# What a minibinder needs to hold YbeY: fifteen mutants, one question at a time

The target is the endoribonuclease YbeY from a Chloroflexota bacterium, possibly one domain of it: MTPVVVQISRWGPAALASGVDLERLRRTLQTGARLTEVRQDALTVLTLTSDDHVREYNRRYRGIDEPTDVLAFASQERPKDQRFQAPPGTEHWLGDIVISLQRARAQARAAGHPVEEELRMLAVHGFLHLLGYDHANDADERRMTALTQRILEAG

The starting design is a minibinder of 87 residues: MPIYLSKQPGDTPKLYVLPGFSEGETDDPEGNTRTIFTLEKDGDEQTLTVRIRTKSEENPEGVEKVERFRAIPTDNPYVTEAIPLDQ

The predicted pose of the binder on its target:
Amino acid sequence: MTPVVVQISRWGPAALASGVDLERLRRTLQTGARLTEVRQDALTVLTLTSDDHVREYNRRYRGIDEPTDVLAFASQERPKDQRFQAPPGTEHWLGDIVISLQRARAQARAAGHPVEEELRMLAVHGFLHLLGYDHANDADERRMTALTQRILEAG
Amino acid sequence: MPIYLSKQPGDTPKLYVLPGFSEGETDDPEGNTRTIFTLEKDGDEQTLTVRIRTKSEENPEGVEKVERFRAIPTDNPYVTEAIPLDQ
Repeated sequence: MTPVVVQISRWGPAALASGVDLERLRRTLQTGARLTEVRQDALTVLTLTSDDHVREYNRRYRGIDEPTDVLAFASQERPKDQRFQAPPGTEHWLGDIVISLQRARAQARAAGHPVEEELRMLAVHGFLHLLGYDHANDADERRMTALTQRILEAG
Repeated sequence: MPIYLSKQPGDTPKLYVLPGFSEGETDDPEGNTRTIFTLEKDGDEQTLTVRIRTKSEENPEGVEKVERFRAIPTDNPYVTEAIPLDQ
């Protein structure tokens, strides 16, 4: 079984200087892909960046100017405006997970755990969102939460 | 889509990136190679620098390969032409 390709990007000075254990994040997402049986040739991109970049992503891709800790953009959710032009060869691309490092640090502090654990939680949540697990009712939310915990415990 | 430098045969290379981008880093899944993209404005000109650092046992601090491009905005805010600088 060939694992899903996980690429990690860091945007901006704070993310570049963060010292976050990127290999642990990669392994966590690879475990998530294995447990959800994602196709073997898929590419998932995780980006750690600032609040400002997350807001800009949200505004440009969703038309929503909301602060958030994690965004997930499936490849099919790209803007359909006449100017958008997807890069060649993106059919293997499952989507993007974009995390605000600033918000992750604040949330980890509030919860009393290391920022690396918060980032793992946010990354898995975003990953499941890419797969369509994000439903609006309580039962779907509990299912997504339970699956998140399984992935975090296994990886 | 974080950042992509697309090189198609017969076409000018193109940078696909969110507008306002200035600097970012990606790694390969095996962790041996890191690529830093820097988009700098100098007057009316923009330069894309792509620094690729590869670590090995012979070079544990890494060997850097640098590609430089003149970055020319297009009418599409997500797409920038990247013309290689032969230096």

Every structure and every verdict on binding below is inferred by computation; nothing here has been measured.

## 1. M1R/L18M/E25D/P29K

Should M1R/L18M/E25D/P29K be avoided? Yes, binding is predicted to drop, and by a wide margin, so the starting design remains the incumbent. In it, Met1 lies in a loop against the target's Trp93, and its backbone hydrogen-bonds to target Asp96. Leu18, also in a loop, covers target Trp11, Tyr57 and Arg60. Glu25, on a strand, pairs with target Arg10 through both backbone and a salt bridge, while Pro29's backbone bonds to target Arg26. The mutant gives no interface that can be trusted. M1R may contribute, since it trades a greasy side chain for a charged one beside a tryptophan, but four edits moved together.

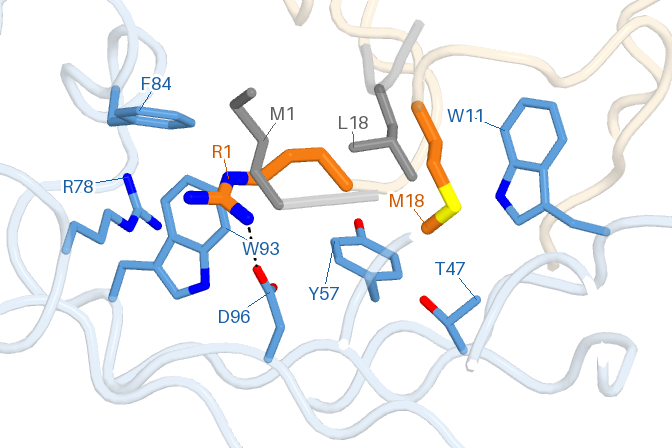
Close-up of M1R and L18M near target residues Trp11, Tyr57, Trp93 and Asp96, with the old side chains in gray, the new ones in orange and the target in blue. Throughout, dashed lines are the polar contacts of just the one model drawn; only those that persist from model to model count as bonds in the text.

## 2. M1R/L18F/E23D/N76D

Would the M1R/L18F/E23D/N76D variant outcompete the incumbent for YbeY? No, plausibly it would lose, and badly; the incumbent stays. Two positions are new here. Glu23, on a strand, shares a backbone-to-backbone hydrogen bond with target Gly12 and rests on target Leu16. Asn76, in a loop, uses its side chain to hydrogen-bond to the backbone of target Arg83. No contact in the mutant is predicted reliably. N76D keeps the size but replaces a neutral amide with a negative charge, which may upset that bond. M1R is again present, so the blame cannot be assigned.

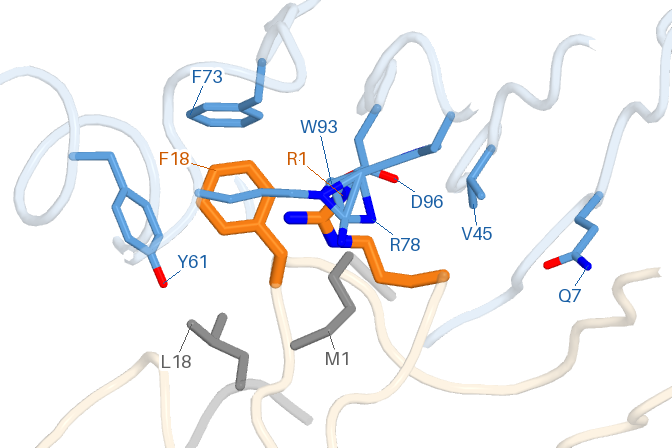
Close-up of M1R and L18F, with target residues Val45, Trp93 and Asp96 among those drawn.

## 3. Y4L/P77R

Does Y4L/P77R improve binding, or is it a liability? It is a liability by prediction, a large one, and neither edit is kept. Tyr4, on the binder's first strand, lies against target Pro87. Pro77, in a loop, only grazes target Arg83. The mutant has no dependable pose. P77R brings a positive charge towards an arginine, so repulsion is a reasonable suspicion, though Y4L also removes an aromatic ring and the two are not separated.

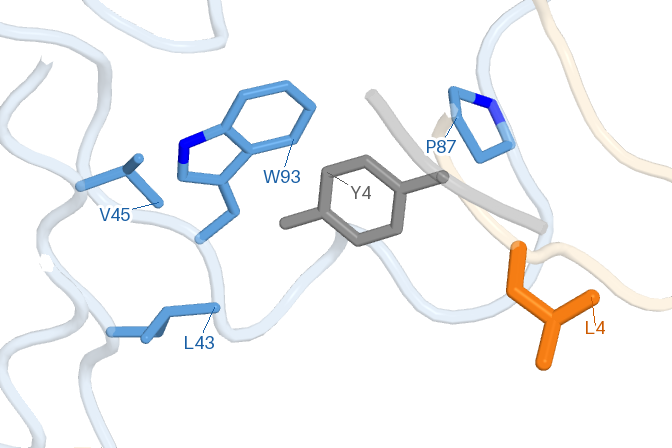
Close-up of Y4L, laid onto the earlier design's pose, with target residues Leu43, Val45, Pro87 and Trp93.

## 4. L18D/E40K/Y78W/T80L

Is the L18D/E40K/Y78W/T80L variant a stronger or weaker binder than the incumbent? Stronger, according to the prediction, so all four edits carry forward into a new incumbent. Tyr78, in a loop, had touched target Arg60 and Phe84; Trp78 touches those and also target Pro79, Asp81 and Arg83. The larger aromatic surface may be what helps. Asp18 still meets target Trp11 and Tyr57 but loses Arg60, and its negative charge now sits near target Asp96, an unlikely source of the gain. Positions 40 and 80 have no steady target contact before or after. The whole pose shifts too: Pro2 reaches target Pro87 and Thr90, Tyr4 reaches Pro88, and the binder's Arg34 no longer crowds target Arg10.

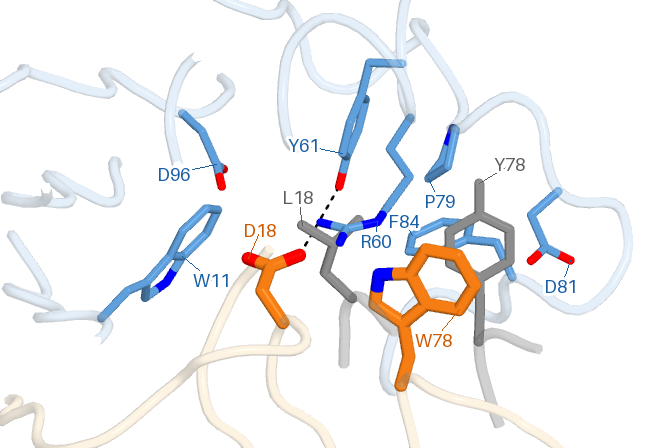
Close-up of Y78W and L18D, with target residues Trp11, Arg60, Pro79, Asp81, Phe84 and Asp96.

## 5. I3M/Y16D/E25R/D75G

Is this binder improved by I3M/Y16D/E25R/D75G? It appears not; binding is predicted to worsen greatly, and the incumbent stands. There, Ile3's backbone hydrogen-bonds to target Gln7, Tyr16 lies on target Pro87 and Pro88, and Asp75's backbone bonds to target Arg83. Glu25 now forms its salt bridge with target Arg26. The mutant's interface cannot be modelled with confidence. E25R is a likely culprit, because it puts a positive charge where a negative one was facing an arginine, yet the other edits may share the damage.

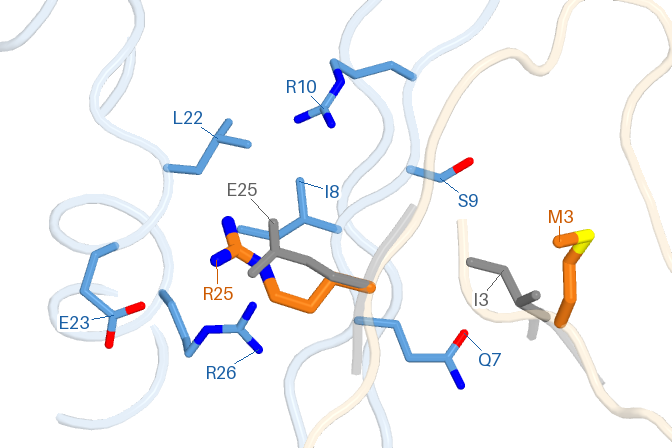
Close-up of E25R and I3M, laid onto the earlier design's pose, with target residues Gln7, Ile8, Arg10 and Arg26.

## 6. F21Q/S22T/D27R/N76E

Should F21Q/S22T/D27R/N76E be avoided? Yes, binding is predicted to fall far below the incumbent's, which is retained. Phe21 makes only light contact with target Ser9, Arg10 and Trp11. Its neighbour Ser22 hydrogen-bonds to target Arg10 and Gly12, while Asp27 forms a salt bridge with target Arg26. Asn76's side chain holds the backbone of target Arg83. None of this survives in a pose worth trusting. D27R probably turns an attraction to Arg26 into a repulsion, though nothing here isolates it.

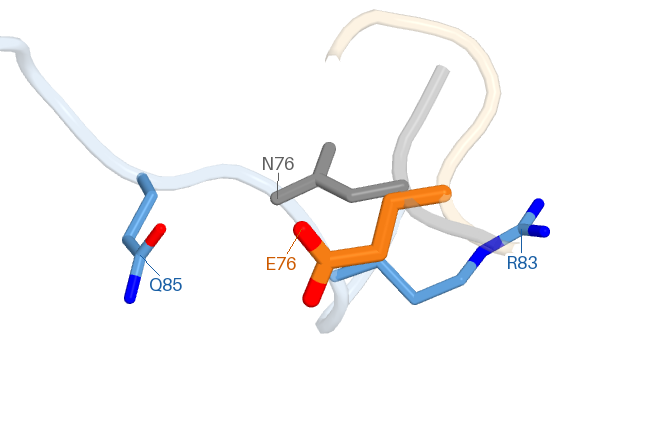
Close-up of N76E, laid onto the earlier design's pose, with target residues Arg83 and Gln85.

## 7. F21L/P29E

Would the F21L/P29E variant outcompete the incumbent? No, plausibly it would lose by a lot, and the incumbent is unchanged. Phe21 grazes target Ser9, Arg10 and Trp11, and Pro29 sits on target Thr2. Those are modest contacts to lose, and they do not explain so large a predicted fall. What the mutant does instead is unknown, as its pose is unreliable.

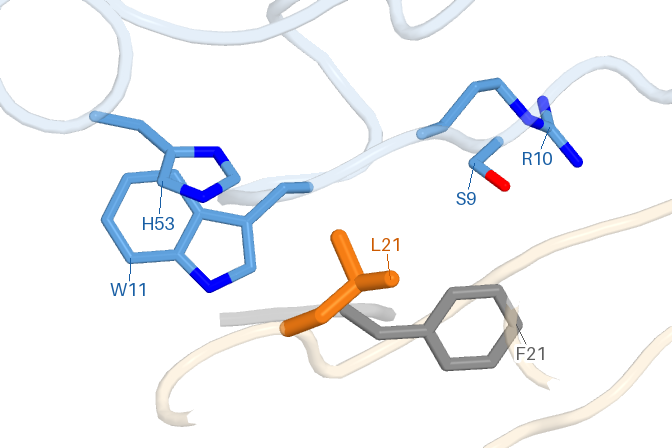
Close-up of F21L, with target residues Ser9, Arg10, Trp11 and His53.

## 8. Y16S/E23F

Does Y16S/E23F improve binding, or is it a liability? It is predicted to be a liability, and a heavy one, so the incumbent holds. Tyr16 spreads its ring over target Pro87 and Pro88. Glu23 is joined to target Arg10 by backbone hydrogen bonding and a salt bridge. No firm interface is modelled for the mutant. Phenylalanine has no charge to offer Arg10 and serine has no ring to offer the prolines, so either loss could matter.

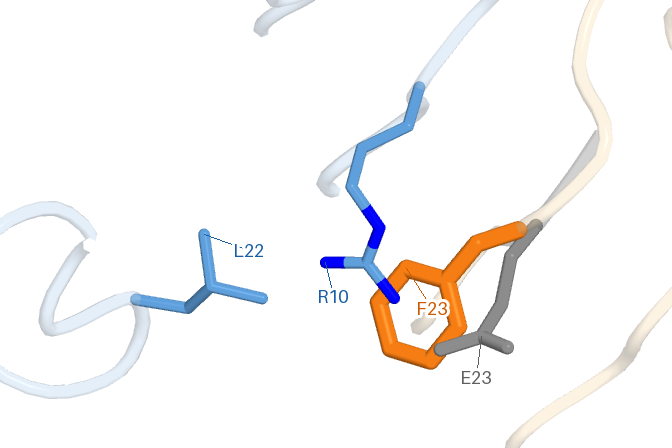
Close-up of E23F, laid onto the earlier design's pose, with target residues Arg10 and Leu22.

## 9. Y16S/D18S/N76D/W78F

Is the Y16S/D18S/N76D/W78F variant a stronger or weaker binder than the incumbent? Weaker, and by a large predicted margin; all four edits are dropped. D18S removes a negative charge from beside target Asp96, which ought to help if anything. The other three touch working contacts: Tyr16 on target Pro87 and Pro88, Asn76 on the backbone of Arg83, and Trp78 across Arg60, Pro79, Asp81, Arg83 and Phe84. The loss more likely lies among those, but the mutant's pose is too uncertain to show where.

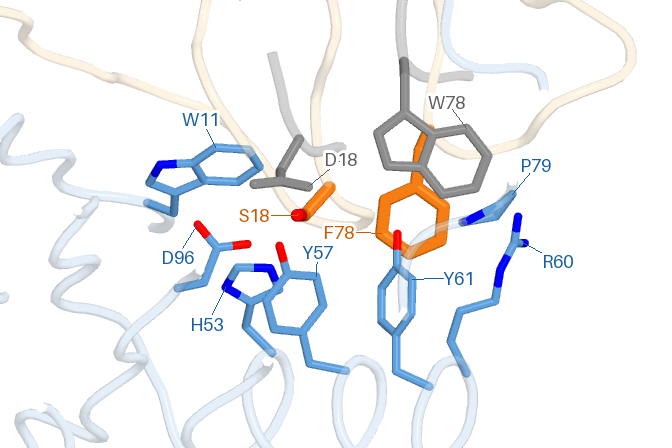
Close-up of W78F and D18S, with target residues Trp11, Tyr57, Arg60, Pro79 and Asp96.

## 10. M1L/I3L

Is this binder improved by M1L/I3L? It appears not; binding is predicted to be much worse, and the incumbent remains. Met1 lies against target Phe84, Pro87 and Trp93, with its backbone bonded to target Asp96. Ile3 touches target Gln7 and bonds to it through its backbone. Both edits swap one greasy side chain for another, so the contacts do not explain the size of the drop, and the mutant offers no dependable pose to consult.

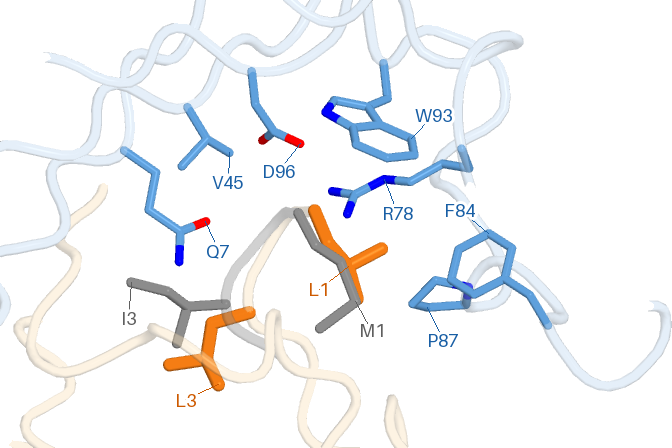
Close-up of M1L and I3L, with target residues Gln7, Phe84, Pro87, Trp93 and Asp96.

## 11. I3M/Y4S

Should I3M/Y4S be avoided? No, it is predicted to boost binding, and both edits join the incumbent. Met3 does what Ile3 did, touching target Gln7 and hydrogen-bonding to it through the backbone. Ser4 keeps target Pro87 but gives up Pro88. Nearby, the binder's Ser22 gains contact with target Trp11 and loses its side-chain hydrogen bond to the backbone of target Arg10. This tally does not account for the gain. It does suggest that a tyrosine at position 4 is dispensable, at least alongside Met3.

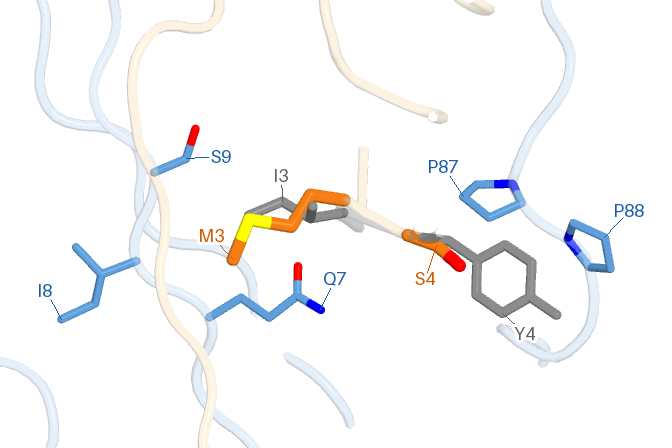
Close-up of I3M and Y4S, with target residues Gln7, Ile8, Ser9, Pro87 and Pro88.

## 12. M3L/P19Y/P29S/P77Q

Would the M3L/P19Y/P29S/P77Q variant outcompete the incumbent? No, plausibly it would lose heavily, so the incumbent keeps its place. Met3 holds target Gln7, Pro19 rests on target Arg60, Pro29 on Thr2 and Pro77 on Arg83. The mutant's interface is not predicted with any assurance. Tyrosine is much bulkier than proline, so P19Y may crowd its surroundings, but three other edits came with it.

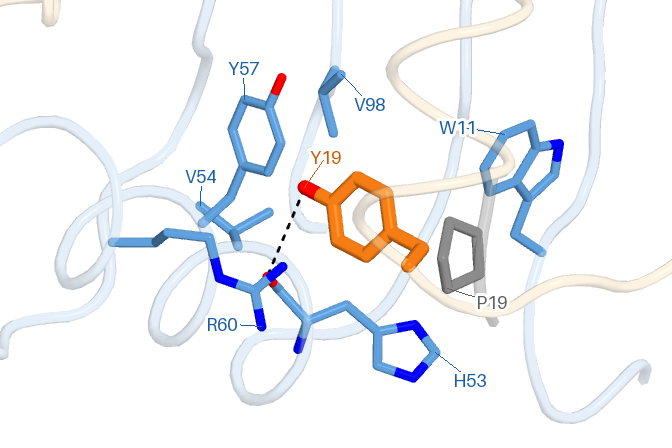
Close-up of P19Y, with target residues Trp11, His53, Tyr57 and Arg60.

## 13. E25V/W78K

Does E25V/W78K improve binding, or is it a liability? It is a liability, with a large predicted loss, and the incumbent stays. Glu25 pairs with target Ile8 through the backbone and with Arg26 through a salt bridge. Trp78 covers target Pro79, Asp81 and Phe84. No trustworthy pose emerges for the mutant. Valine cannot form a salt bridge and lysine has no aromatic ring, so each edit probably costs something.

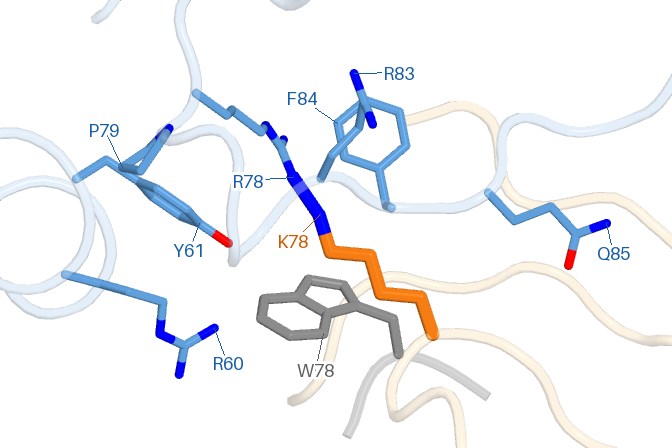
Close-up of W78K, with target residues Pro79, Arg83, Phe84 and Gln85.

## 14. D18P/E23D/P29V/W78Y

Is the D18P/E23D/P29V/W78Y variant a stronger or weaker binder than the incumbent? Stronger, the prediction says, and all four edits are carried forward. Pro18 scarcely meets target Tyr57, but it removes the negative charge near target Asp96, which may help. Asp23 trades its links to target Arg10 for a backbone pairing with Gly12, and Glu25 takes over Arg10 with a backbone pairing and a salt bridge. Val29 moves from target Thr2 to Arg26. Tyr78 gives up Pro79, keeps Asp81 and Phe84, and touches Arg83. Thr26 gains a hydrogen bond to target Ser9. There are costs as well: Met1's backbone bond to Tyr57, Met3's packing on Gln7 and Ser22's backbone pairing with Arg10 all go.

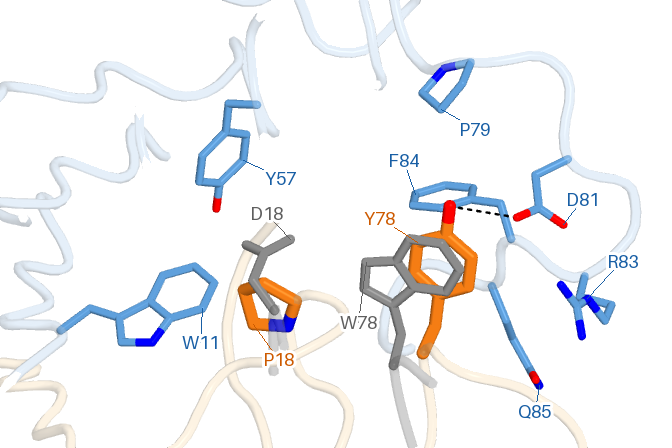
Close-up of W78Y and D18P, with target residues Trp11, Tyr57, Asp81, Arg83 and Phe84.

## 15. Y16S/F21E/D28I/N76D

Is this binder improved by Y16S/F21E/D28I/N76D? It appears not; binding is predicted to worsen, and the incumbent is kept. This time the mutant's contacts can be read. Tyr16 had covered target Gln85, Ala86, Pro87 and Pro88, whereas Ser16 just brushes Pro87. Asn76 had hydrogen bonds to Arg83's backbone and to Gln85; Asp76 has neither. Ile28 still touches target Gln7 but loses the hydrogen bond Asp28 made. Glu21 does gain something, keeping Trp11 while adding His53 and a hydrogen bond to Ser50. The likeliest reading is that these gains do not repay the losses around residues 83 to 88.

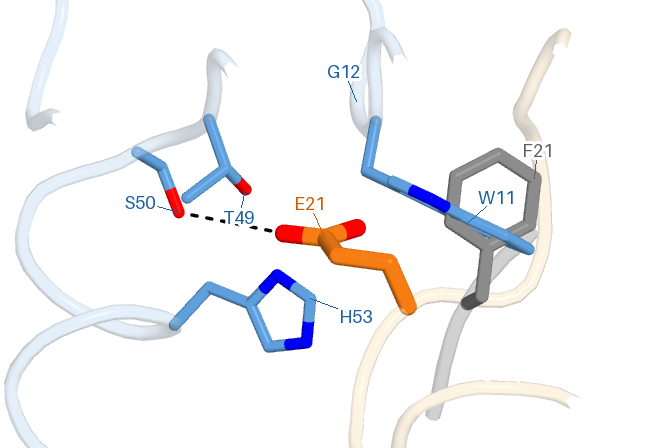
Close-up of F21E, with the old binder laid onto the new pose, and target residues Trp11, Ser50 and His53.

## The design that remains

The mutant from trial 14 is the overall best, predicted to bind far better than the start: MPMSLSKQPGDTPKLYVPPGFSDGETDDVEGNTRTIFTLKKDGDEQTLTVRIRTKSEENPEGVEKVERFRAIPTDNPYVLEAIPLDQ

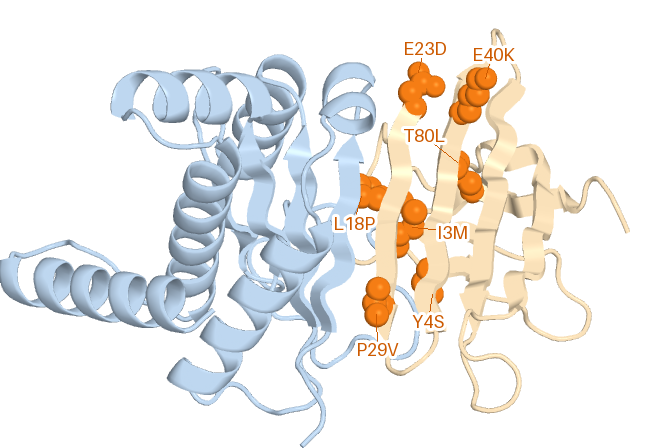
The whole final complex, with the target in pale blue, the binder in pale orange and the side chains that differ from the start as orange spheres.

## What does this target want from a binder?

The predictions favor acids facing the target's arginines. Glu25 and Asp27 meet Arg10 and Arg26, and every edit tried at either position sits in a losing mutant. At position 23, aspartate is accepted in the best design, while phenylalanine appears only in a loss.

They also favor aromatic cover over the target's loop from Pro79 to Pro88. Tyr16 loses in all four mutants that replace it. Position 78 does well with tryptophan or tyrosine, while phenylalanine and lysine appear only in losses. Beside them, Asn76 looks worth keeping: aspartate and glutamate there always accompany a loss.

Met1 belongs against Trp93, and Met3 offers a backbone bond to Gln7; leucine at either has only been seen in losing company. Position 4 tolerates a small serine, and position 18 a proline.

What should be avoided? Positive charge near Arg10, Arg26 or Arg83, and probably negative charge near Asp96, although one improved mutant carried it. Since no edit was ever tested alone, these are leanings, not rules.